Q: The target is a CsbD-like domain-containing protein from Alphaproteobacteria, possibly a single domain of it: MNALDDLKADLVKLRGEAEVQVHLATMEAKQEWGNIEAKWNRFVAEAGLHKSGEEIGTALQNLGNELRDAYRRLKKAL
The starting binder is a nanobody: QVQLQESGGGLVQPGGSLRLSCAASGDTSSIGSVGWYRQAPGHQRELVAVKGTRGPAIYTESVKGRFTISRDNARKMVYLQMNSLKPEDTAVYYCNAVPPSGDILDPDFYPYWGQGTQVTVSS

Computed backbone of the complex, before any changes:
Amino acid sequence: MNALDDLKADLVKLRGEAEVQVHLATMEAKQEWGNIEAKWNRFVAEAGLHKSGEEIGTALQNLGNELRDAYRRLKKAL
Amino acid sequence: QVQLQESGGGLVQPGGSLRLSCAASGDTSSIGSVGWYRQAPGHQRELVAVKGTRGPAIYTESVKGRFTISRDNARKMVYLQMNSLKPEDTAVYYCNAVPPSGDILDPDFYPYWGQGTQVTVSS
Repeated sequence: MNALDDLKADLVKLRGEAEVQVHLATMEAKQEWGNIEAKWNRFVAEAGLHKSGEEIGTALQNLGNELRDAYRRLKKAL
Repeated sequence: QVQLQESGGGLVQPGGSLRLSCAASGDTSSIGSVGWYRQAPGHQRELVAVKGTRGPAIYTESVKGRFTISRDNARKMVYLQMNSLKPEDTAVYYCNAVPPSGDILDPDFYPYWGQGTQVTVSS
């Protein structure tokens, strides 16, 4: 198991938890969800280009960390 | 499996409009977010617009107010309406789709992309 696989697992869990609650949220929270989903789309696109055996690059790790923090902040506000 | 096919690109004068279409086929019931990216020669592919399952569409700053992403689930289509086109918008435009988040844990996972459609805005 590598750093990218661990990051994917964390993000899948956090996204799933946040998504369940966002449909009942304020307009501000729904707007933040839109921003986060754009970052999620970018993350998935970049992760899908990641070659097997290659170390996770700093940019992809940073994008993943930003997503993790964003999901956690949104989940606490809900 | 989802297959994506873009169309609607072409040559247009500055200030003109185009509507790009992206037809989805296969198991489209599991698509989460959809987006448009573009790539000019010598540049990295860049995000243009994304529409998730909830919330507003998100656009890169240079296209806000000019481009609109929309989705017709009944026809399995994604659109990009491009107005007030500029030479800087010249690029190959790619449609993408992101499956449900659990799929990215599959070691065989690959995000869905179309083949691209050329948009050329002549000065």
Where do they meet?

A: On a helical surface of the target. The nanobody's CDR3 loop covers target K8, V12, W40 and V44, CDR2 lies over A38, and binder S33, Y37 and N96 hydrogen-bond to target N41. Numbering is sequential along each chain, with no antibody scheme. The structures are modelled, and every effect on binding is a computational judgment of the interface, not a measurement.

Q: Each step modifies the incumbent, the best design so far. What does V34T + I58D + L105N + F109V do?

A: It is predicted to be strongly deleterious, and no reliable pose emerges. I58 in CDR2 covers target G34, N35 and A38, while CDR3's L105 and F109 rest against V12 and V44, respectively. Making these polar or smaller plausibly costs hydrophobic packing, though no substitution, including CDR1's V34T, can be singled out.

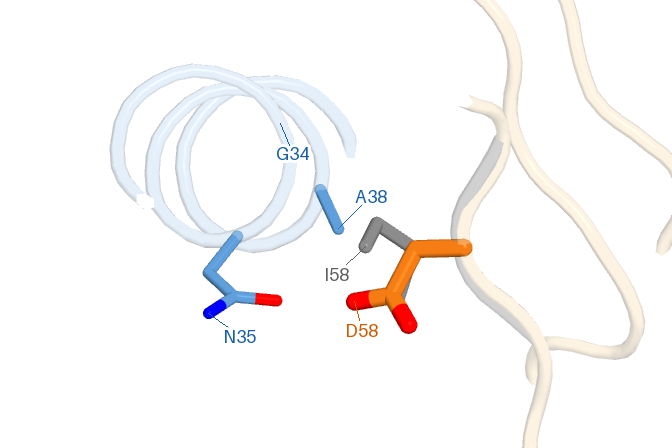
I58D overlaid on the earlier pose near target G34, N35 and A38, with the old side chain gray, the new one orange and target residues blue. The close-ups each come from a single predicted structure, whose polar contacts are dashed; the text counts only contacts that most of the models share.

Q: And I104P, in CDR3?

A: This is computed to be highly unfavorable, leaving the pose uncertain. I104 nestles among target K8, V12, W40 and V44, and its backbone hydrogen-bonds to K8. Proline has less reach, no amide hydrogen and a constrained backbone, any of which could disturb that fit.

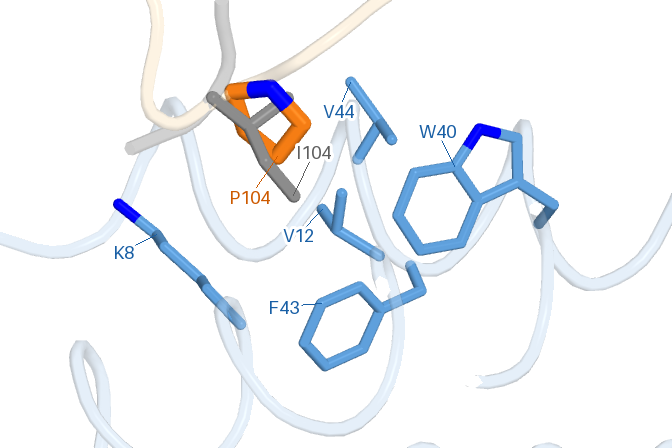
I104P with target K8, V12, W40, F43 and V44.

Q: What about S101T, in the same loop?

A: It is predicted to be neutral, so the incumbent stays. Threonine keeps serine's contact with target V12 and trades W40 for packing and a hydrogen bond with R15, while binder L105 leaves target A9. The gains and losses seem to cancel.

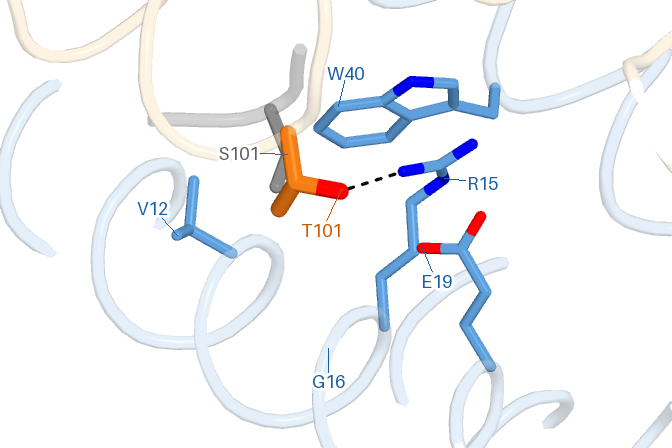
S101T with target V12, R15, G16, E19 and W40.

Q: How does V50L fare in CDR2?

A: It is computed to be unfavorable. Leucine retains valine's contacts with target A38 and N41 and reaches R42. Other contacts form too, but binder Y37 loses its hydrogen bond to N41, and P56 and I58 slip off target Q31 and G34. The longer side chain may crowd its neighbors out of place.

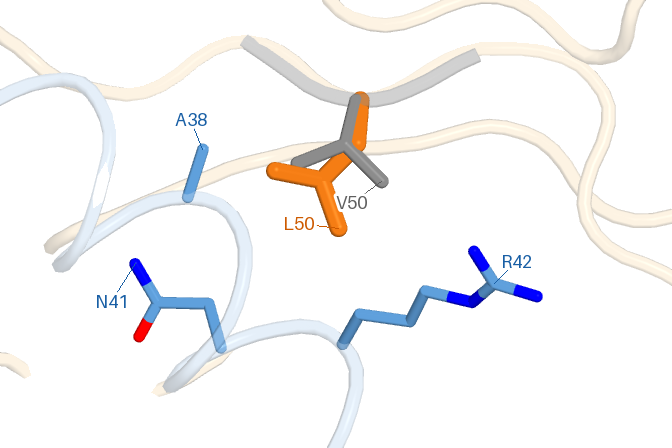
V50L near target A38, N41 and R42, with the old binder overlaid on the new pose.

Q: What comes of S33R + G55T + P56E + L105I?

A: The set is predicted to be severely deleterious, with no dependable pose. In CDR1, a long arginine replaces the serine bonded to target N41. CDR2 loses a flexible glycine near target K30 and a proline against Q31, and CDR3's leucine on V12 changes shape. Their effects cannot be separated.

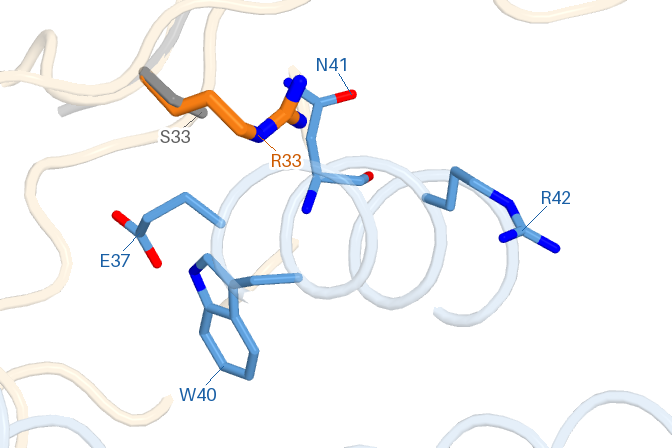
S33R overlaid on the earlier pose near target E37, W40, N41 and R42.

Q: And T53I + N96I + F109H + Y110R?

A: Together they are computed to be unfavorable, and the docking becomes uncertain. In CDR3, isoleucine cannot reproduce N96's hydrogen bond to target N41, and histidine is a more polar partner for V44. Y110 only grazes the target and CDR2's T53 has no consistent contact, but either could still contribute.

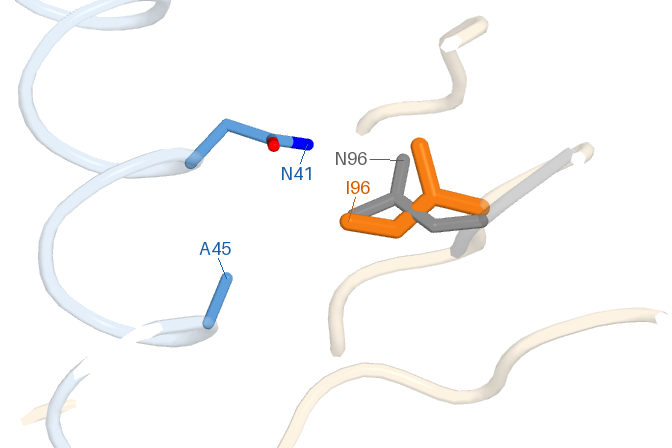
N96I overlaid on the earlier pose near target N41 and A45.

Q: What does G35N do in CDR1?

A: It is predicted to be deleterious. The glycine lies just by target N41; with asparagine, which skims A45, the binder shifts. Binder Y37 gains packing on target A45 and L49, but both it and S33 lose their hydrogen bonds to N41. There appears to be little room for a side chain here.

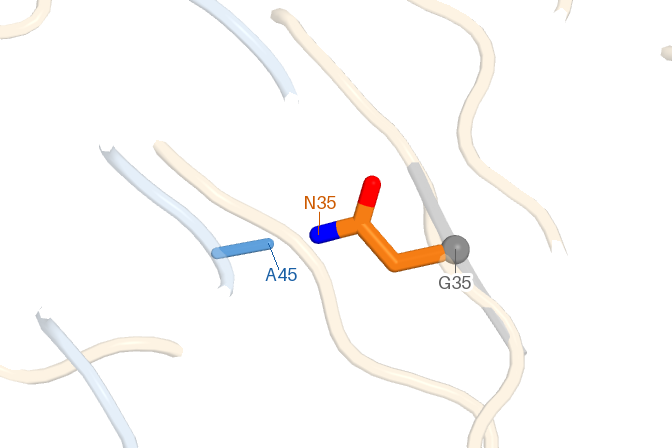
G35N near target A45, with the old binder overlaid on the new pose.

Q: And P111D, in CDR3?

A: It is computed to be very unfavorable, with no settled pose. P111 rests against target G48. Aspartate brings a charge to a largely nonpolar patch and removes a ring that may brace the loop.

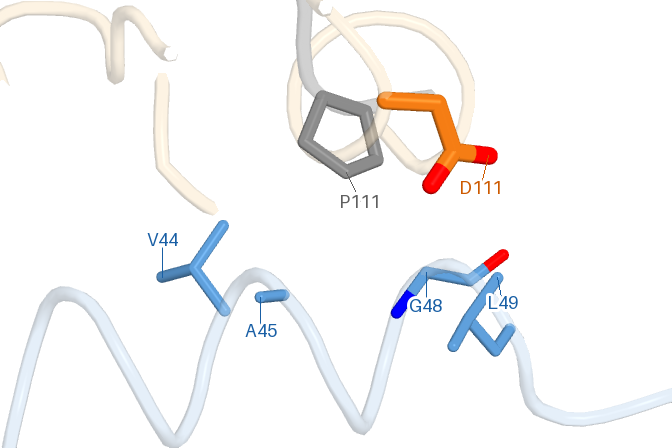
P111D overlaid on the earlier pose near target V44, A45, G48 and L49.

Q: What about V50D + G55N + I58T + Y110F?

A: This combination is predicted to be strongly deleterious and yields no trustworthy pose. CDR2's V50 and I58 both cover target A38, and burying aspartate there would probably be costly. G55N and CDR3's Y110F alter only glancing contacts, but the cause remains unresolved.

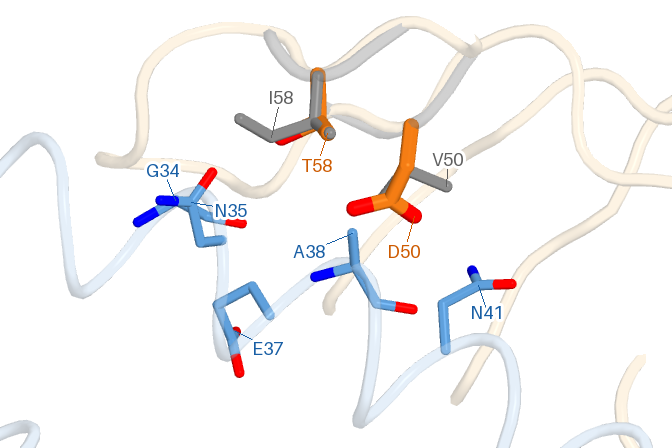
I58T and V50D overlaid on the earlier pose near target G34, N35, E37, A38 and N41.

Q: How does G55L fare alone?

A: It is computed to be highly unfavorable, and the pose is indeterminate. G55 merely brushes target K30, so lost contacts explain little. CDR2 may need glycine's backbone freedom, or lack space for more.

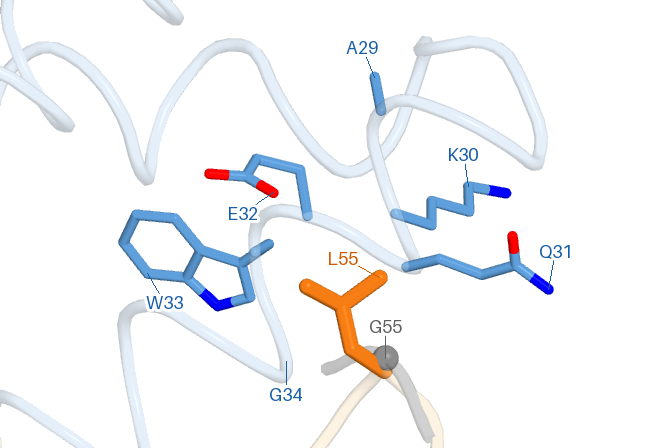
G55L overlaid on the earlier pose near target K30, Q31 and G34.

Q: And S33Q, in CDR1?

A: It is predicted to be severely deleterious, without a convincing pose. Glutamine can form hydrogen bonds, but its polar group sits farther out than serine's. The bond to target N41 seems to call for a short side chain.

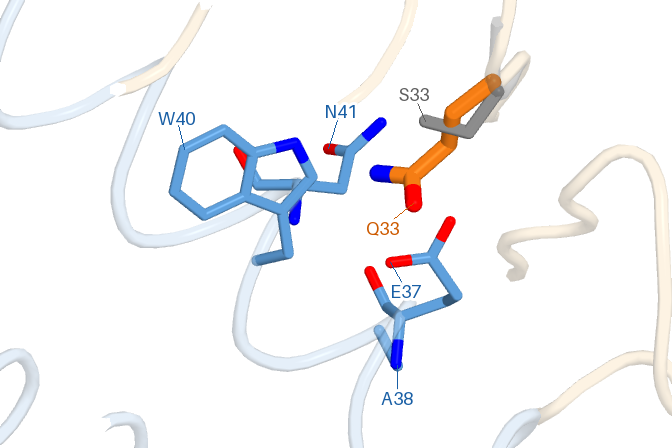
S33Q overlaid on the earlier pose near target E37, A38, W40 and N41.

Q: What does V50T + P100R + S101A + L105P do?

A: It is predicted to be beneficial and becomes the incumbent. Threonine, about valine's size, keeps the packing on target A38 and N41 and adds a hydrogen bond to A38's backbone. In CDR3, A101 lies against target R15 and E19 instead of V12 and W40, R100 grazes R15, and P105 gives up leucine's contacts. The pose shifts, with binder Y37 bonding to the backbone of target N41 and R42 as I58 leaves G34 and N35. No single substitution can take the credit.

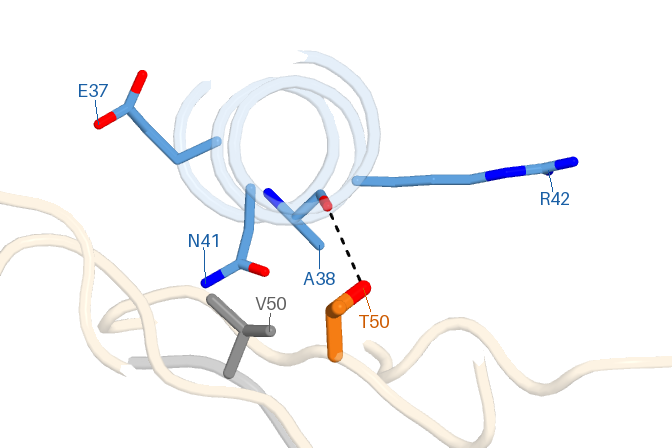
V50T with target E37, A38, N41 and R42.

Q: What about G52P, in CDR2?

A: It is computed to be very unfavorable, and no clear pose is found. G52 lies lightly against target G34 and A38. A proline ring could crowd that approach or distort the loop.

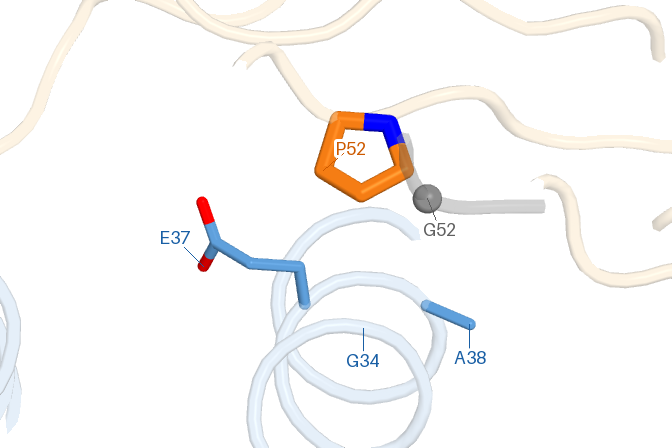
G52P with target G34, E37 and A38.

Q: And P56N, in the same loop?

A: This is computed to be favorable and is carried forward. P56 presses against target N35, whereas N56 hydrogen-bonds to it through its own backbone. Removing proline frees an amide hydrogen and loosens the loop, which may matter more than the new side chain. Binder F109 also loses contact with target F43.

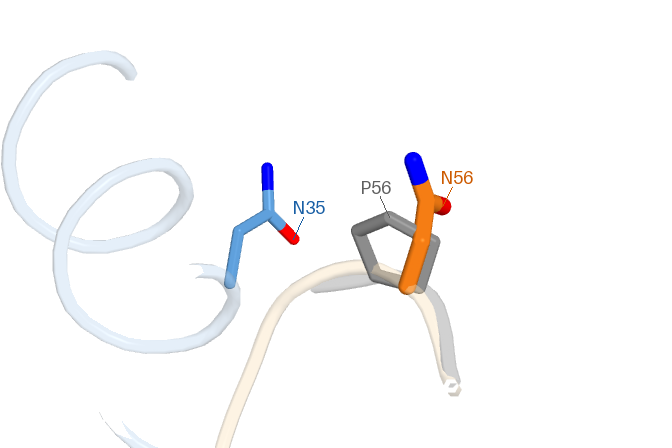
P56N with target N35.

Q: How does T50H fare?

A: It is predicted to be strongly deleterious, leaving no reliable pose. Histidine replaces the hydroxyl bonded to target A38's backbone with a bulky ring. As with leucine, size is a likely problem at this CDR2 position.

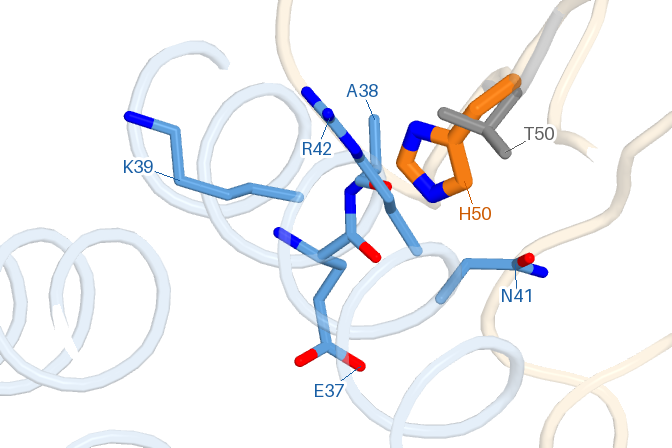
T50H overlaid on the earlier pose near target A38, N41 and R42.

Q: What does F109L do in CDR3?

A: It is predicted to be beneficial, giving a new incumbent. F109 by now sits among target K8, V12, W40 and V44, yet leucine makes no lasting contact. Its neighbors engage instead: P107 meets V12, D108 forms a salt bridge with K8, and Y110 hydrogen-bonds to W40. Binder S33 loses some packing on target N41. Removing the ring apparently lets the loop settle differently.

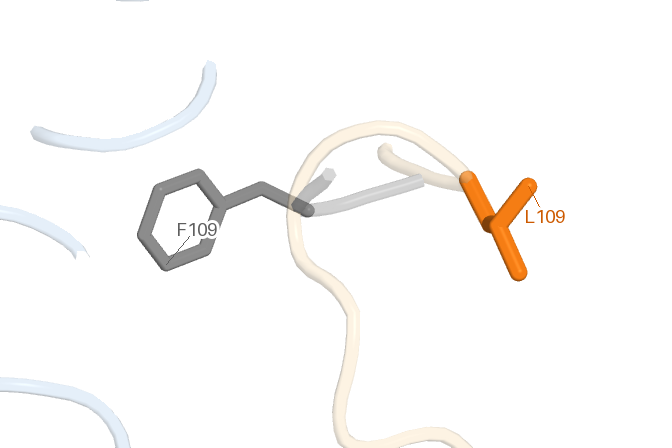
F109L, with the old binder overlaid on the new pose and no target residue close enough to draw.

Q: And V34K, in CDR1?

A: It is computed to be unfavorable. Lysine, like valine, hardly reaches target N41, so the effect looks indirect. Binder L109 moves onto target K8 and V12, while P107 leaves V12, the D108 salt bridge breaks, and Y110 loses a hydrogen bond to target R15.

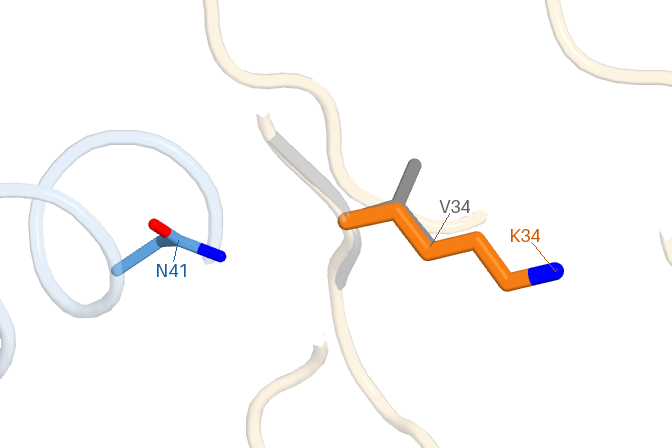
V34K with target N41.

Q: What about G32Y + G55D + I58N + D108G?

A: The group is predicted to be severely deleterious, with the pose in doubt. It removes CDR3's salt bridge to target K8 and CDR2's isoleucine against A38 and K39. It also replaces glycines near target E37, in CDR1, and Q31, in CDR2. Any of these could be responsible.

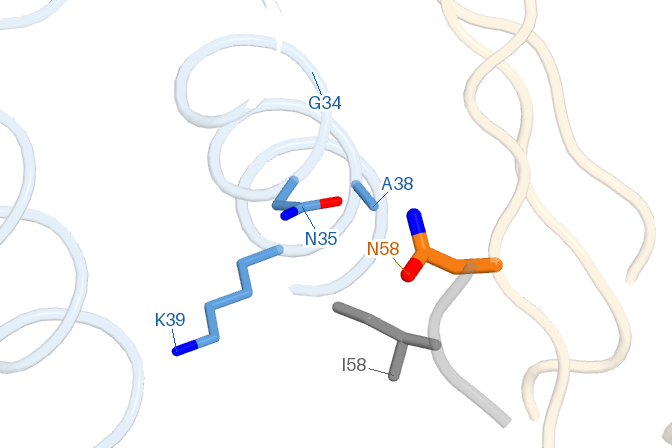
I58N with target G34, N35, A38 and K39.

Q: Which design is best overall?

A: The one carrying V50T + P56N + P100R + S101A + L105P + F109L. It has a confidently modelled interface and is predicted to bind far better than the start: QVQLQESGGGLVQPGGSLRLSCAASGDTSSIGSVGWYRQAPGHQRELVATKGTRGNAIYTESVKGRFTISRDNARKMVYLQMNSLKPEDTAVYYCNAVPRAGDIPDPDLYPYWGQGTQVTVSS

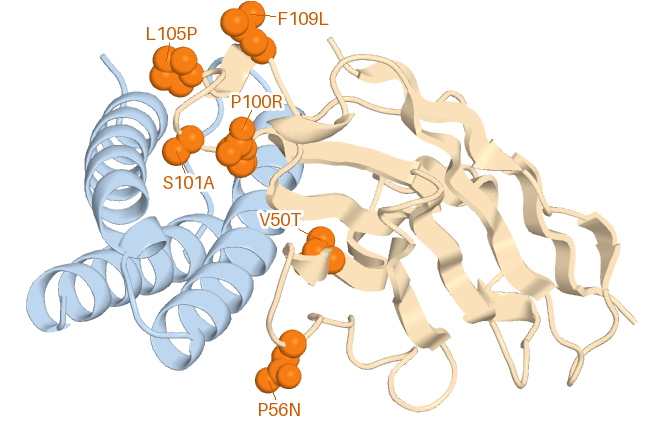
The final complex, with the target pale blue, the binder pale orange and side chains that differ from the start as orange spheres.

Q: What does this target want from a binder?

A: The predictions favor hydrogen bonds to target N41 from binder S33, Y37 and N96, with little bulk nearby. Target A38 suits a compact T50 and a hydrophobic I58, and target N35 suits an available backbone at binder position 56. In CDR3, they favor acidic D108 opposite target K8, P107 against V12, Y110 bonding to R15 and W40, and P111 against V44 and A45. Leucine at 109 appears to permit that arrangement better than phenylalanine.

They disfavor larger side chains at binder positions 33 and 50, replacing G35, G52 or G55, and charge at 34 or 111. Proline at 104 is also disfavored, at least in the starting loop. The preferences at 50 for threonine, and at 58 and 96, are less certain, since those substitutions come only in combinations.